# A helical minibinder against a DUF2384 domain-containing protein

The target was a DUF2384 domain-containing protein from Gammaproteobacteria, and the binder was a helical minibinder of 94 residues.

Target sequence: MDQKISVLSIEPLGLWLYTDGKKHFLEFRHFPWFSGAPVASVFSVEPLGDDGVRWPDLDIDLHLASIQDPARYPLISQDPPVAPAVMAAAIALHDGNASRALRWLQKPAIALGGKRPVDYQDSPEHIQAVLDLIGRIEHGIQS

Starting binder sequence: MSERLKRLIDAYEIAKFLIDEAIDYIEYGGKSSQKAEQALRIVEKNGSPEIYEELKRVLAGFEKMTNKEKIEALKKALEILEKILEEIEKEINQ

Computed backbone of the complex, before any changes:
């Protein structure tokens, strides 16, 4: 059964979205793509599966978890830029899926002394340790 | 750090990677059973027997589970791996 989904209003700091039977305030600081978007496009919203919302004119897909708790499930990264070699290796490890590669790069690894790979890029030696970890995972999976 | 601890850390990191992927493949369609099986084989080969038996028990009958049951089993497997990795980290830092 299709659930009712609509944008109720746009305010200076965010917008009100009706989904999952209640109102949610989407702050522009957590969802910056809406700031400055055409008003007609912001109001053009539709369901995306059971747990998602899509703005087709803006090419924005949001999961209900990100709408309900944007601080826990942030959609804009505050992490340091990923070195190109690390990004390429991580994407290859994840079968070409950049989104999963980024998620993996953001998780602490005991092999890196408990640091996240995105935080372990402060020297050529640390970048190489991340690349070596990726290589060990690839070889362990293929053996 | 000993070569044994390095091997255990690598095995559990690889298994954790595969279990995380298995969850993603269930939620978005894919090869979750293959990833769970690979994780078990890696822990069997390179992990401790106690952890292998725990994972094997939690993942028993995985292919015949509903998707909800599969996710719960994979989350239990992650908890086992996260706990043993935390225990190893504490030993290293002592």
């Amino acid at each position: 059964m299709d659930q009712k989904i609509s944008v109720l209003s746009i305010e200076p700091l965010g917008l009100w979205l009706y989904t999952d039977g209640k109102k949610h305030f989407l702050e522009f600081r957590h969802f910056p793509w809406f700031s400055g978007a055409p008003v007609a496009s912001v109001f053009s919203v539709e369901p995306l599966g059971d747990d998602g919302v899509r703005w087709p004119d803006l090419d924005i897909d949001l999961h209900l978890a990100s709408i309900q708790d944007p601080a826990r499930y942030p959609l804009i990264s505050q992490d340091p830029p990923v070195a190109p070699a690390v990004m390429a290796a991580a994407i290859a490890l994840h079968d070409g899926n950049a989104s999963r590669a980024l998620r993996w790069l953001q998780k602490p690894a005991i092999a890196l002394g408990g640091k996240r790979p995105v935080d372990y890029q402060d020297s050529p030696e640390h970048i190489q340790a991340v690349l070596d970890l990726i290589g060990r995972i690839e070889h362990g999976i293929q053996s | 750090m000993s070569e044994r601890l390095k091997r255990l850390i690598d095995a559990y990191e690889i298994a954790k990677f595969l279990i995380d992927e298995a969850i993603d493949y269930i939620e978005y369609g894919g090869k979750s059973s293959q990833k769970a099986e690979q994780a078990l084989r890696i822990v069997e080969k390179n992990g401790s027997p106690e952890i292998y038996e725990e994972l094997k028990r939690v993942l028993a009958g995985f292919e015949k589970m509903t998707n909800k049951e599969k996710i719960e089993a994979l989350k239990k497997a992650l908890e086992i791996l996260e706990k043993i990795l935390e225990e190893i980290e504490k030993e290293i830092n002592q």

The site on the target combined helical residues, including Leu93, His94, Arg100, Arg136, Ile137 and Ile141, with loop residues, including Arg72, Asp95, Lys107, Ile110 and Ala111. Below, target residues are always labelled as such, and all others belong to the binder.

Every structure and outcome here came from computation, and none from an assay. Each variant made one substitution in the best design so far, initially the starting design, which could not be placed reliably on the target.

## Along the first helix

For glutamate in place of Asp24, the predicted outcome was essentially unchanged affinity. The substitution lengthened the side chain and kept its charge, but neither design had a dependable binding geometry to interpret. Asp24 stayed.

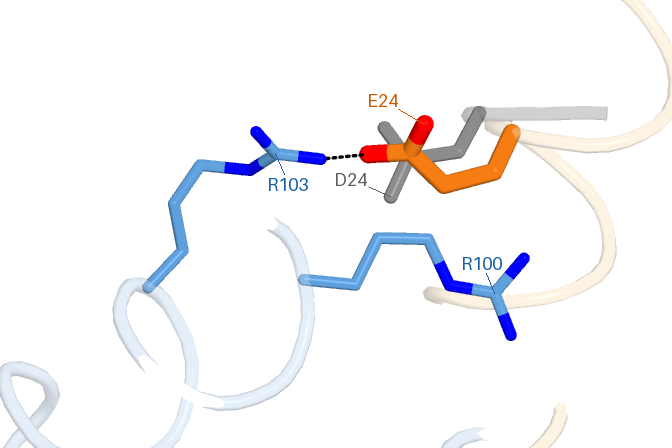
Glutamate (new, orange) is shown in place of Asp24 (old, gray), with target Arg100 and Arg103 (blue). Each close-up shows one of several predicted models, with close polar atoms joined by dashes; the description keeps to bonds found in a majority of the models.

With phenylalanine in place of Ile9, modelled engagement of the target persisted at about the same level. The binder's position remained uncertain with the larger, aromatic side chain, and Ile9 was retained.

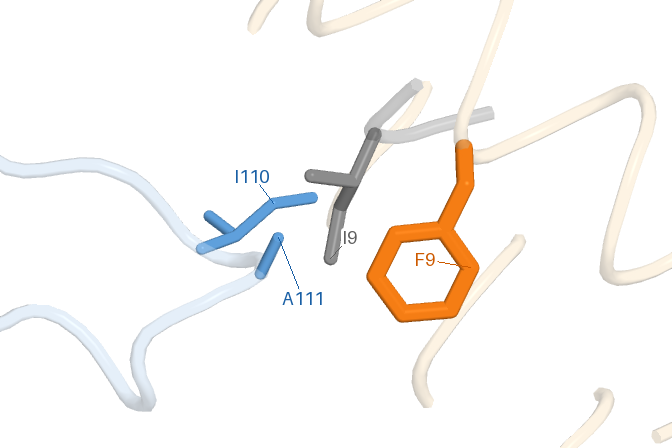
Phenylalanine replaces Ile9, shown with target Ile110 and Ala111.

For tyrosine in place of Glu13, binding was expected to be weaker than that of the best design so far. A carboxylate gave way to a bulky ring, but with neither complex well defined, the loss could not be traced to a contact.

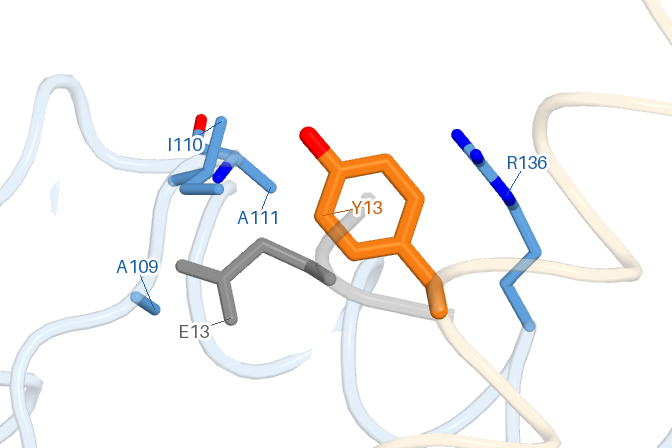
Tyrosine replaces Glu13, shown with target Ala109, Ile110, Ala111 and Arg136.

Asparagine in place of Lys16 brought a predicted gain of affinity. The binder now took up a defined position, although Asn16 itself made no consistent contact with the target. Removing a long, positive side chain may have eased the approach to a site rich in arginine and lysine. This variant became the best design so far.

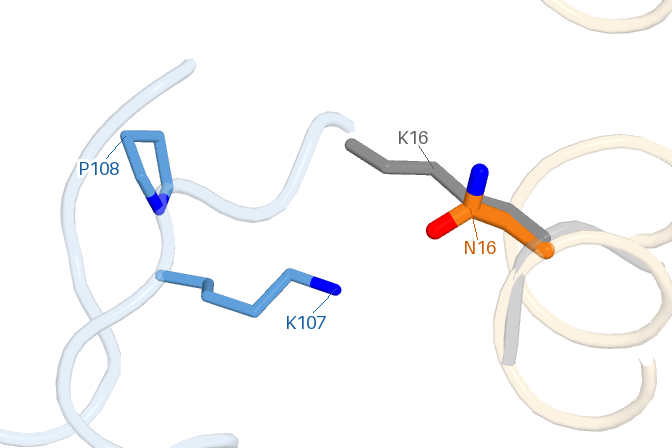
Asparagine replaces Lys16, shown with target Lys107 and Pro108.

## Around the target's Ile110 loop

With isoleucine in place of Leu85, on the fourth helix, computed engagement waned. Both isomers rested against target Ile110, but the interface shifted. Ile9, Tyr12 and Glu13 lost their packing against target Ala111, Ile110 and Ala109, respectively, while Glu13, Ile14 and Phe17 found contacts with target Arg136, Gly140 and Trp104. The new arrangement apparently did not repay the looser hold on the loop, and it was set aside.

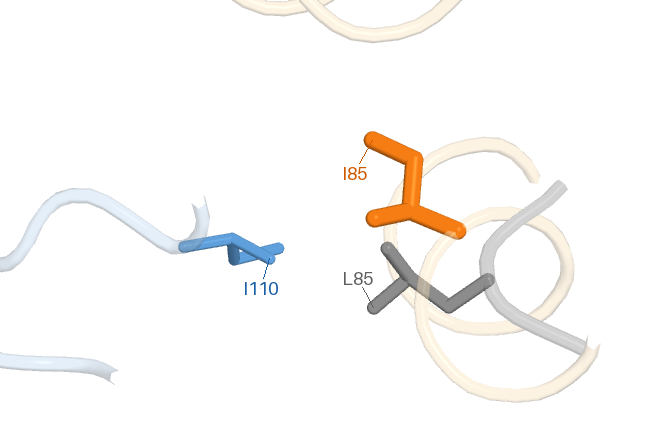
Isoleucine replaces Leu85 beside target Ile110, with the old binder superimposed on the new pose.

For valine in place of Tyr12, on the first helix, binding was expected to be far weaker. The tyrosine had lain against target Ile110, and with valine the binder no longer had a reliable placement. A short, branched side chain probably could not supply the ring's reach and surface.

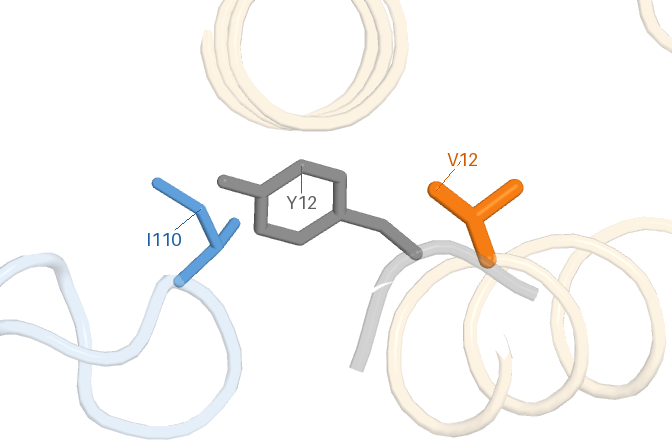
Valine replaces Tyr12, shown with target Ile110.

For arginine in place of Leu85, the prediction was a large gain of affinity. Arg85 still packed against target Ile110, as the hydrocarbon stem of arginine allows. Elsewhere, Asp20 and Asp24 formed salt bridges with target Arg72, and Gln38 made a hydrogen bond to the backbone of target Ile141. The benefit may therefore have come from better seating of the whole binder. Arg85 was carried forward with Asn16.

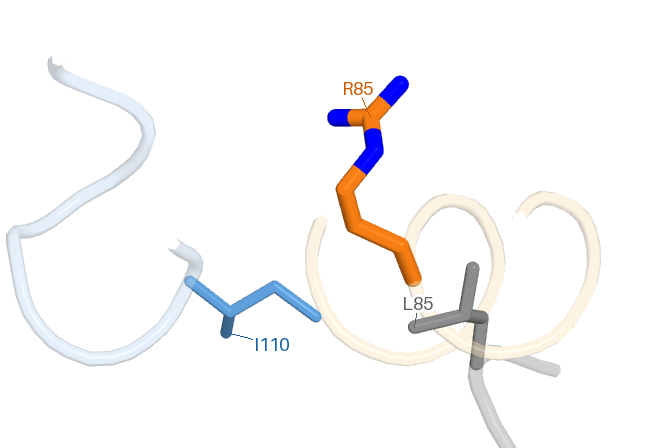
Arginine replaces Leu85, shown with target Ile110.

With serine in place of Asn16, modelled engagement fell sharply. Asparagine had only grazed target Lys107, and serine found no lasting partner. Asp20 also lost its salt bridge with target Arg72, and Tyr25 and Gln38 lost their hydrogen bonds to target Arg100 and Ile141. Being small and uncharged was evidently not enough here, and the longer amide may have helped to align the helix.

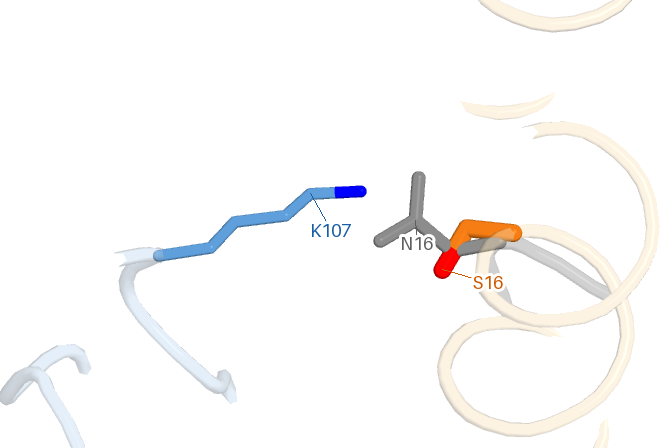
Serine replaces Asn16, shown with target Lys107.

For asparagine in place of Ile9, binding was expected to be far weaker than that of the best design so far. Isoleucine had covered target Ile110 and Ala111, whereas the variant could not be positioned with confidence. A polar amide was probably a poor match for this nonpolar patch.

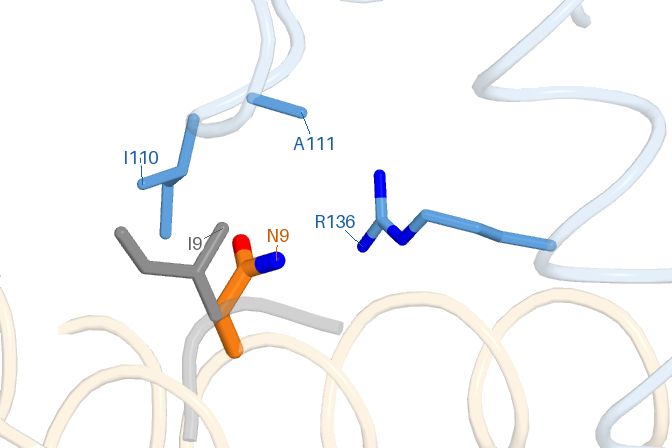
Asparagine replaces Ile9, shown with target Ile110, Ala111 and Arg136.

Valine in place of Ile9 left predicted affinity about the same. Though one carbon smaller, valine preserved the packing against target Ile110 and Ala111, suggesting that hydrophobic character mattered more than exact size. Ile9 was kept.

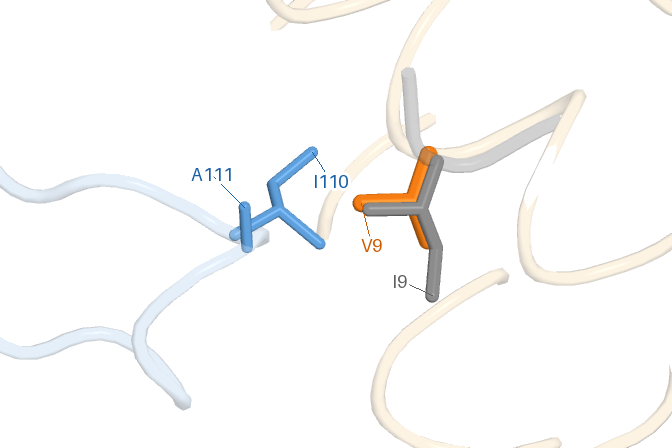
Valine replaces Ile9, shown with target Ile110 and Ala111.

## The charged patch and the middle of the interface

With lysine in place of Tyr25, on the first helix, computed engagement weakened. Tyrosine had hydrogen-bonded to target Asp95 and Arg100 while leaning on that arginine. Lysine offered only a salt bridge with target Asp95. Although Glu89 gained contact with target Ile110, Asp20 and Asp24 parted from target Arg72. The new ion pair seemed a poor exchange for a ring that provided both packing and hydrogen bonding.

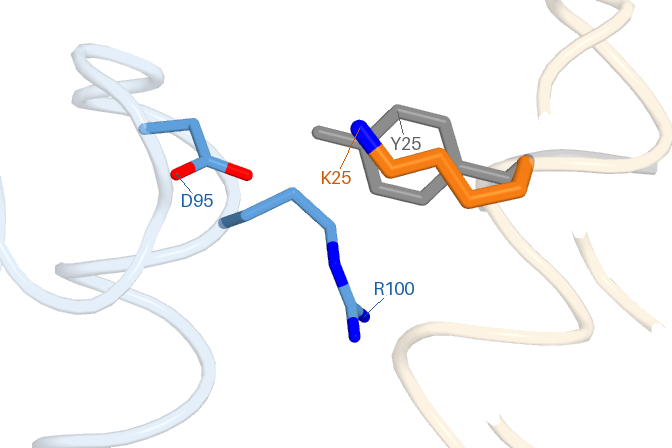
Lysine replaces Tyr25, shown with target Asp95 and Arg100.

For threonine in place of Ile14, on the same helix, the predicted outcome was a gain of affinity. Isoleucine had touched target Ile137, whereas threonine settled against target Gly140. Glu13 now reached target Ile137 and Glu89 met target Ile110, though Gln38 gave up its hydrogen bond to target Ile141. The smaller side chain may have allowed a closer fit where glycine left the target helix exposed. Thr14 joined the best design so far.

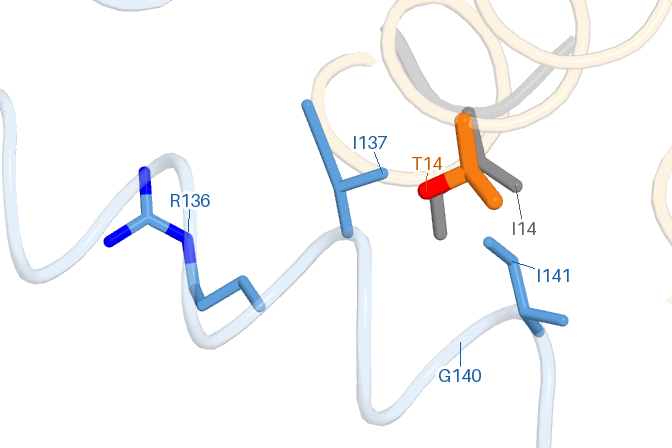
Threonine replaces Ile14, shown with target Arg136, Ile137, Gly140 and Ile141.

For arginine in place of Glu21, also on the first helix, much weaker binding was expected. Glutamate had formed a salt bridge with target Arg100 despite lying near the negative target Asp95. Arginine reversed this arrangement, pairing with target Asp95 and touching target His94 while bringing positive charge close to target Arg100. Tyr25 lost its hydrogen bond to that arginine, and Glu89 left target Ile110. Of the opposing charges, target Arg100 appeared the more important to satisfy.

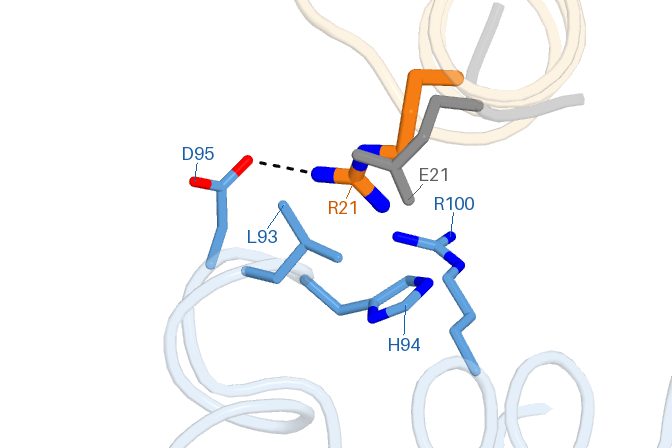
Arginine replaces Glu21, shown with target Leu93, His94, Asp95 and Arg100.

Valine in place of Glu13 gave a large predicted loss of affinity. Glutamate had fitted against target Ala109, Ile110, Ala111, Leu133 and Ile137, with hydrogen bonds to the backbone of target Ile110 and Ala111. Valine had neither the length nor the acceptor atoms for that role, which probably explained why the complex became ill defined.

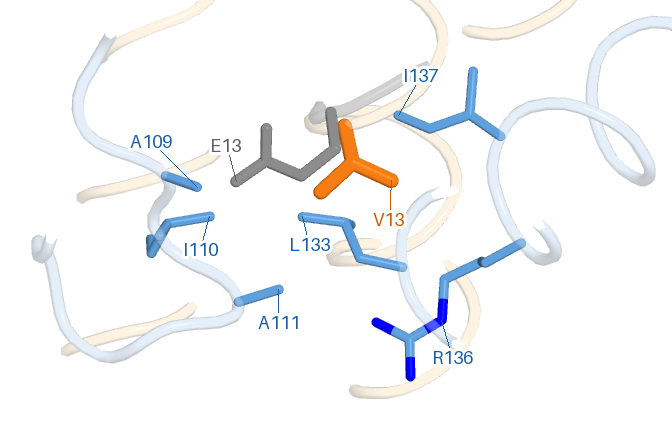
Valine replaces Glu13, shown with target Ala109, Ile110, Ala111, Leu133, Arg136 and Ile137.

With asparagine in place of Asp24, modelled engagement held about steady. The amide still lay against target Arg100, but the salt bridges with target Arg72 and Arg103 disappeared, as did the contact between Arg85 and target Ile110. These ion pairs apparently contributed little net benefit, as is common where water competes for charged groups. Asp24 remained.

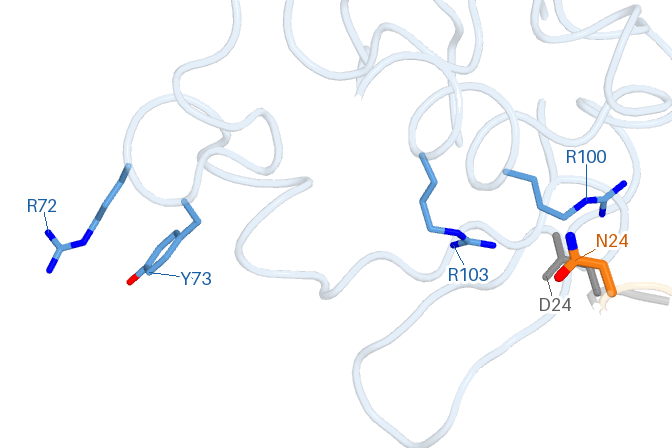
Asparagine replaces Asp24, shown with target Arg72, Tyr73, Arg100 and Arg103.

For histidine in place of Tyr25, binding was expected to be far weaker than that of the best design so far. Histidine maintained none of tyrosine's contacts with target Asp95 and Arg100, and a new salt bridge from Asp24 to that arginine did not compensate. The smaller ring probably fell short of the partners that the phenol could reach.

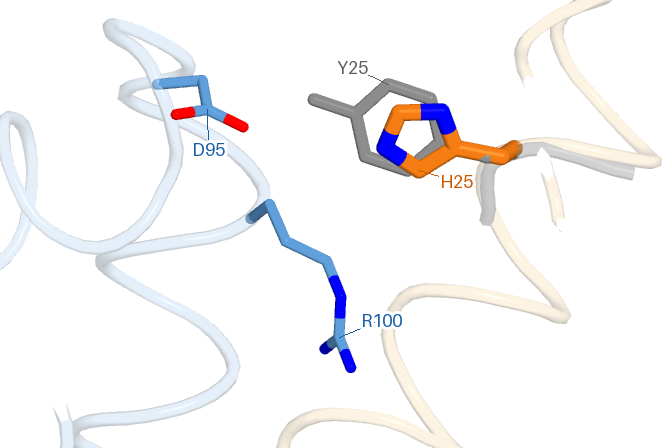
Histidine replaces Tyr25, shown with target Asp95 and Arg100.

## The interface as a whole

The best design overall carried threonine in place of Ile14, asparagine in place of Lys16 and arginine in place of Leu85. It had a confidently modelled interface and was predicted to bind far better than the starting design.

Final binder sequence: MSERLKRLIDAYETANFLIDEAIDYIEYGGKSSQKAEQALRIVEKNGSPEIYEELKRVLAGFEKMTNKEKIEALKKALEILEKIREEIEKEINQ

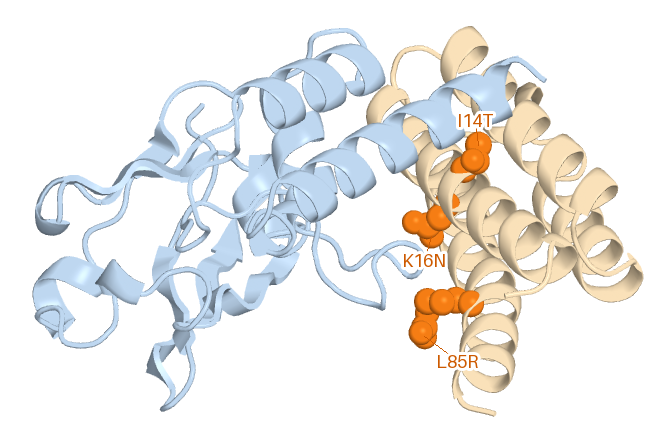
The final complex is shown with the target in pale blue, the binder in pale orange and the side chains that differ from the start as orange spheres.

The predictions favored an interface carried mainly by the first helix. At the target's Ile110 loop, they preferred a hydrophobic residue at binder position 9, with isoleucine and valine about equal, tyrosine at 12, and glutamate at 13 to bond with the loop's backbone. Threonine suited position 14, opposite target Gly140, and asparagine suited 16, where it hydrogen-bonded to target Lys107 in the final model. On the fourth helix, arginine at 85 outranked both leucine and isoleucine.

At the charged patch, the predictions favored glutamate at 21 and tyrosine at 25, both engaging target Arg100, while the charge at 24 was dispensable. Phe17 and Leu18 added packing around target Ile141, Asp10 paired with target Arg136, and Asp20 with target Arg72 and Lys107, although these binder positions were never varied.

The changes to avoid, by these predictions, were a polar amide at 9, valine at 12, valine or tyrosine at 13, lysine or serine at 16, charge reversal at 21, lysine or histidine at 25, and isoleucine at 85. A new salt bridge was not in itself a sign of stronger predicted binding, particularly when established packing or hydrogen bonds were lost along the way.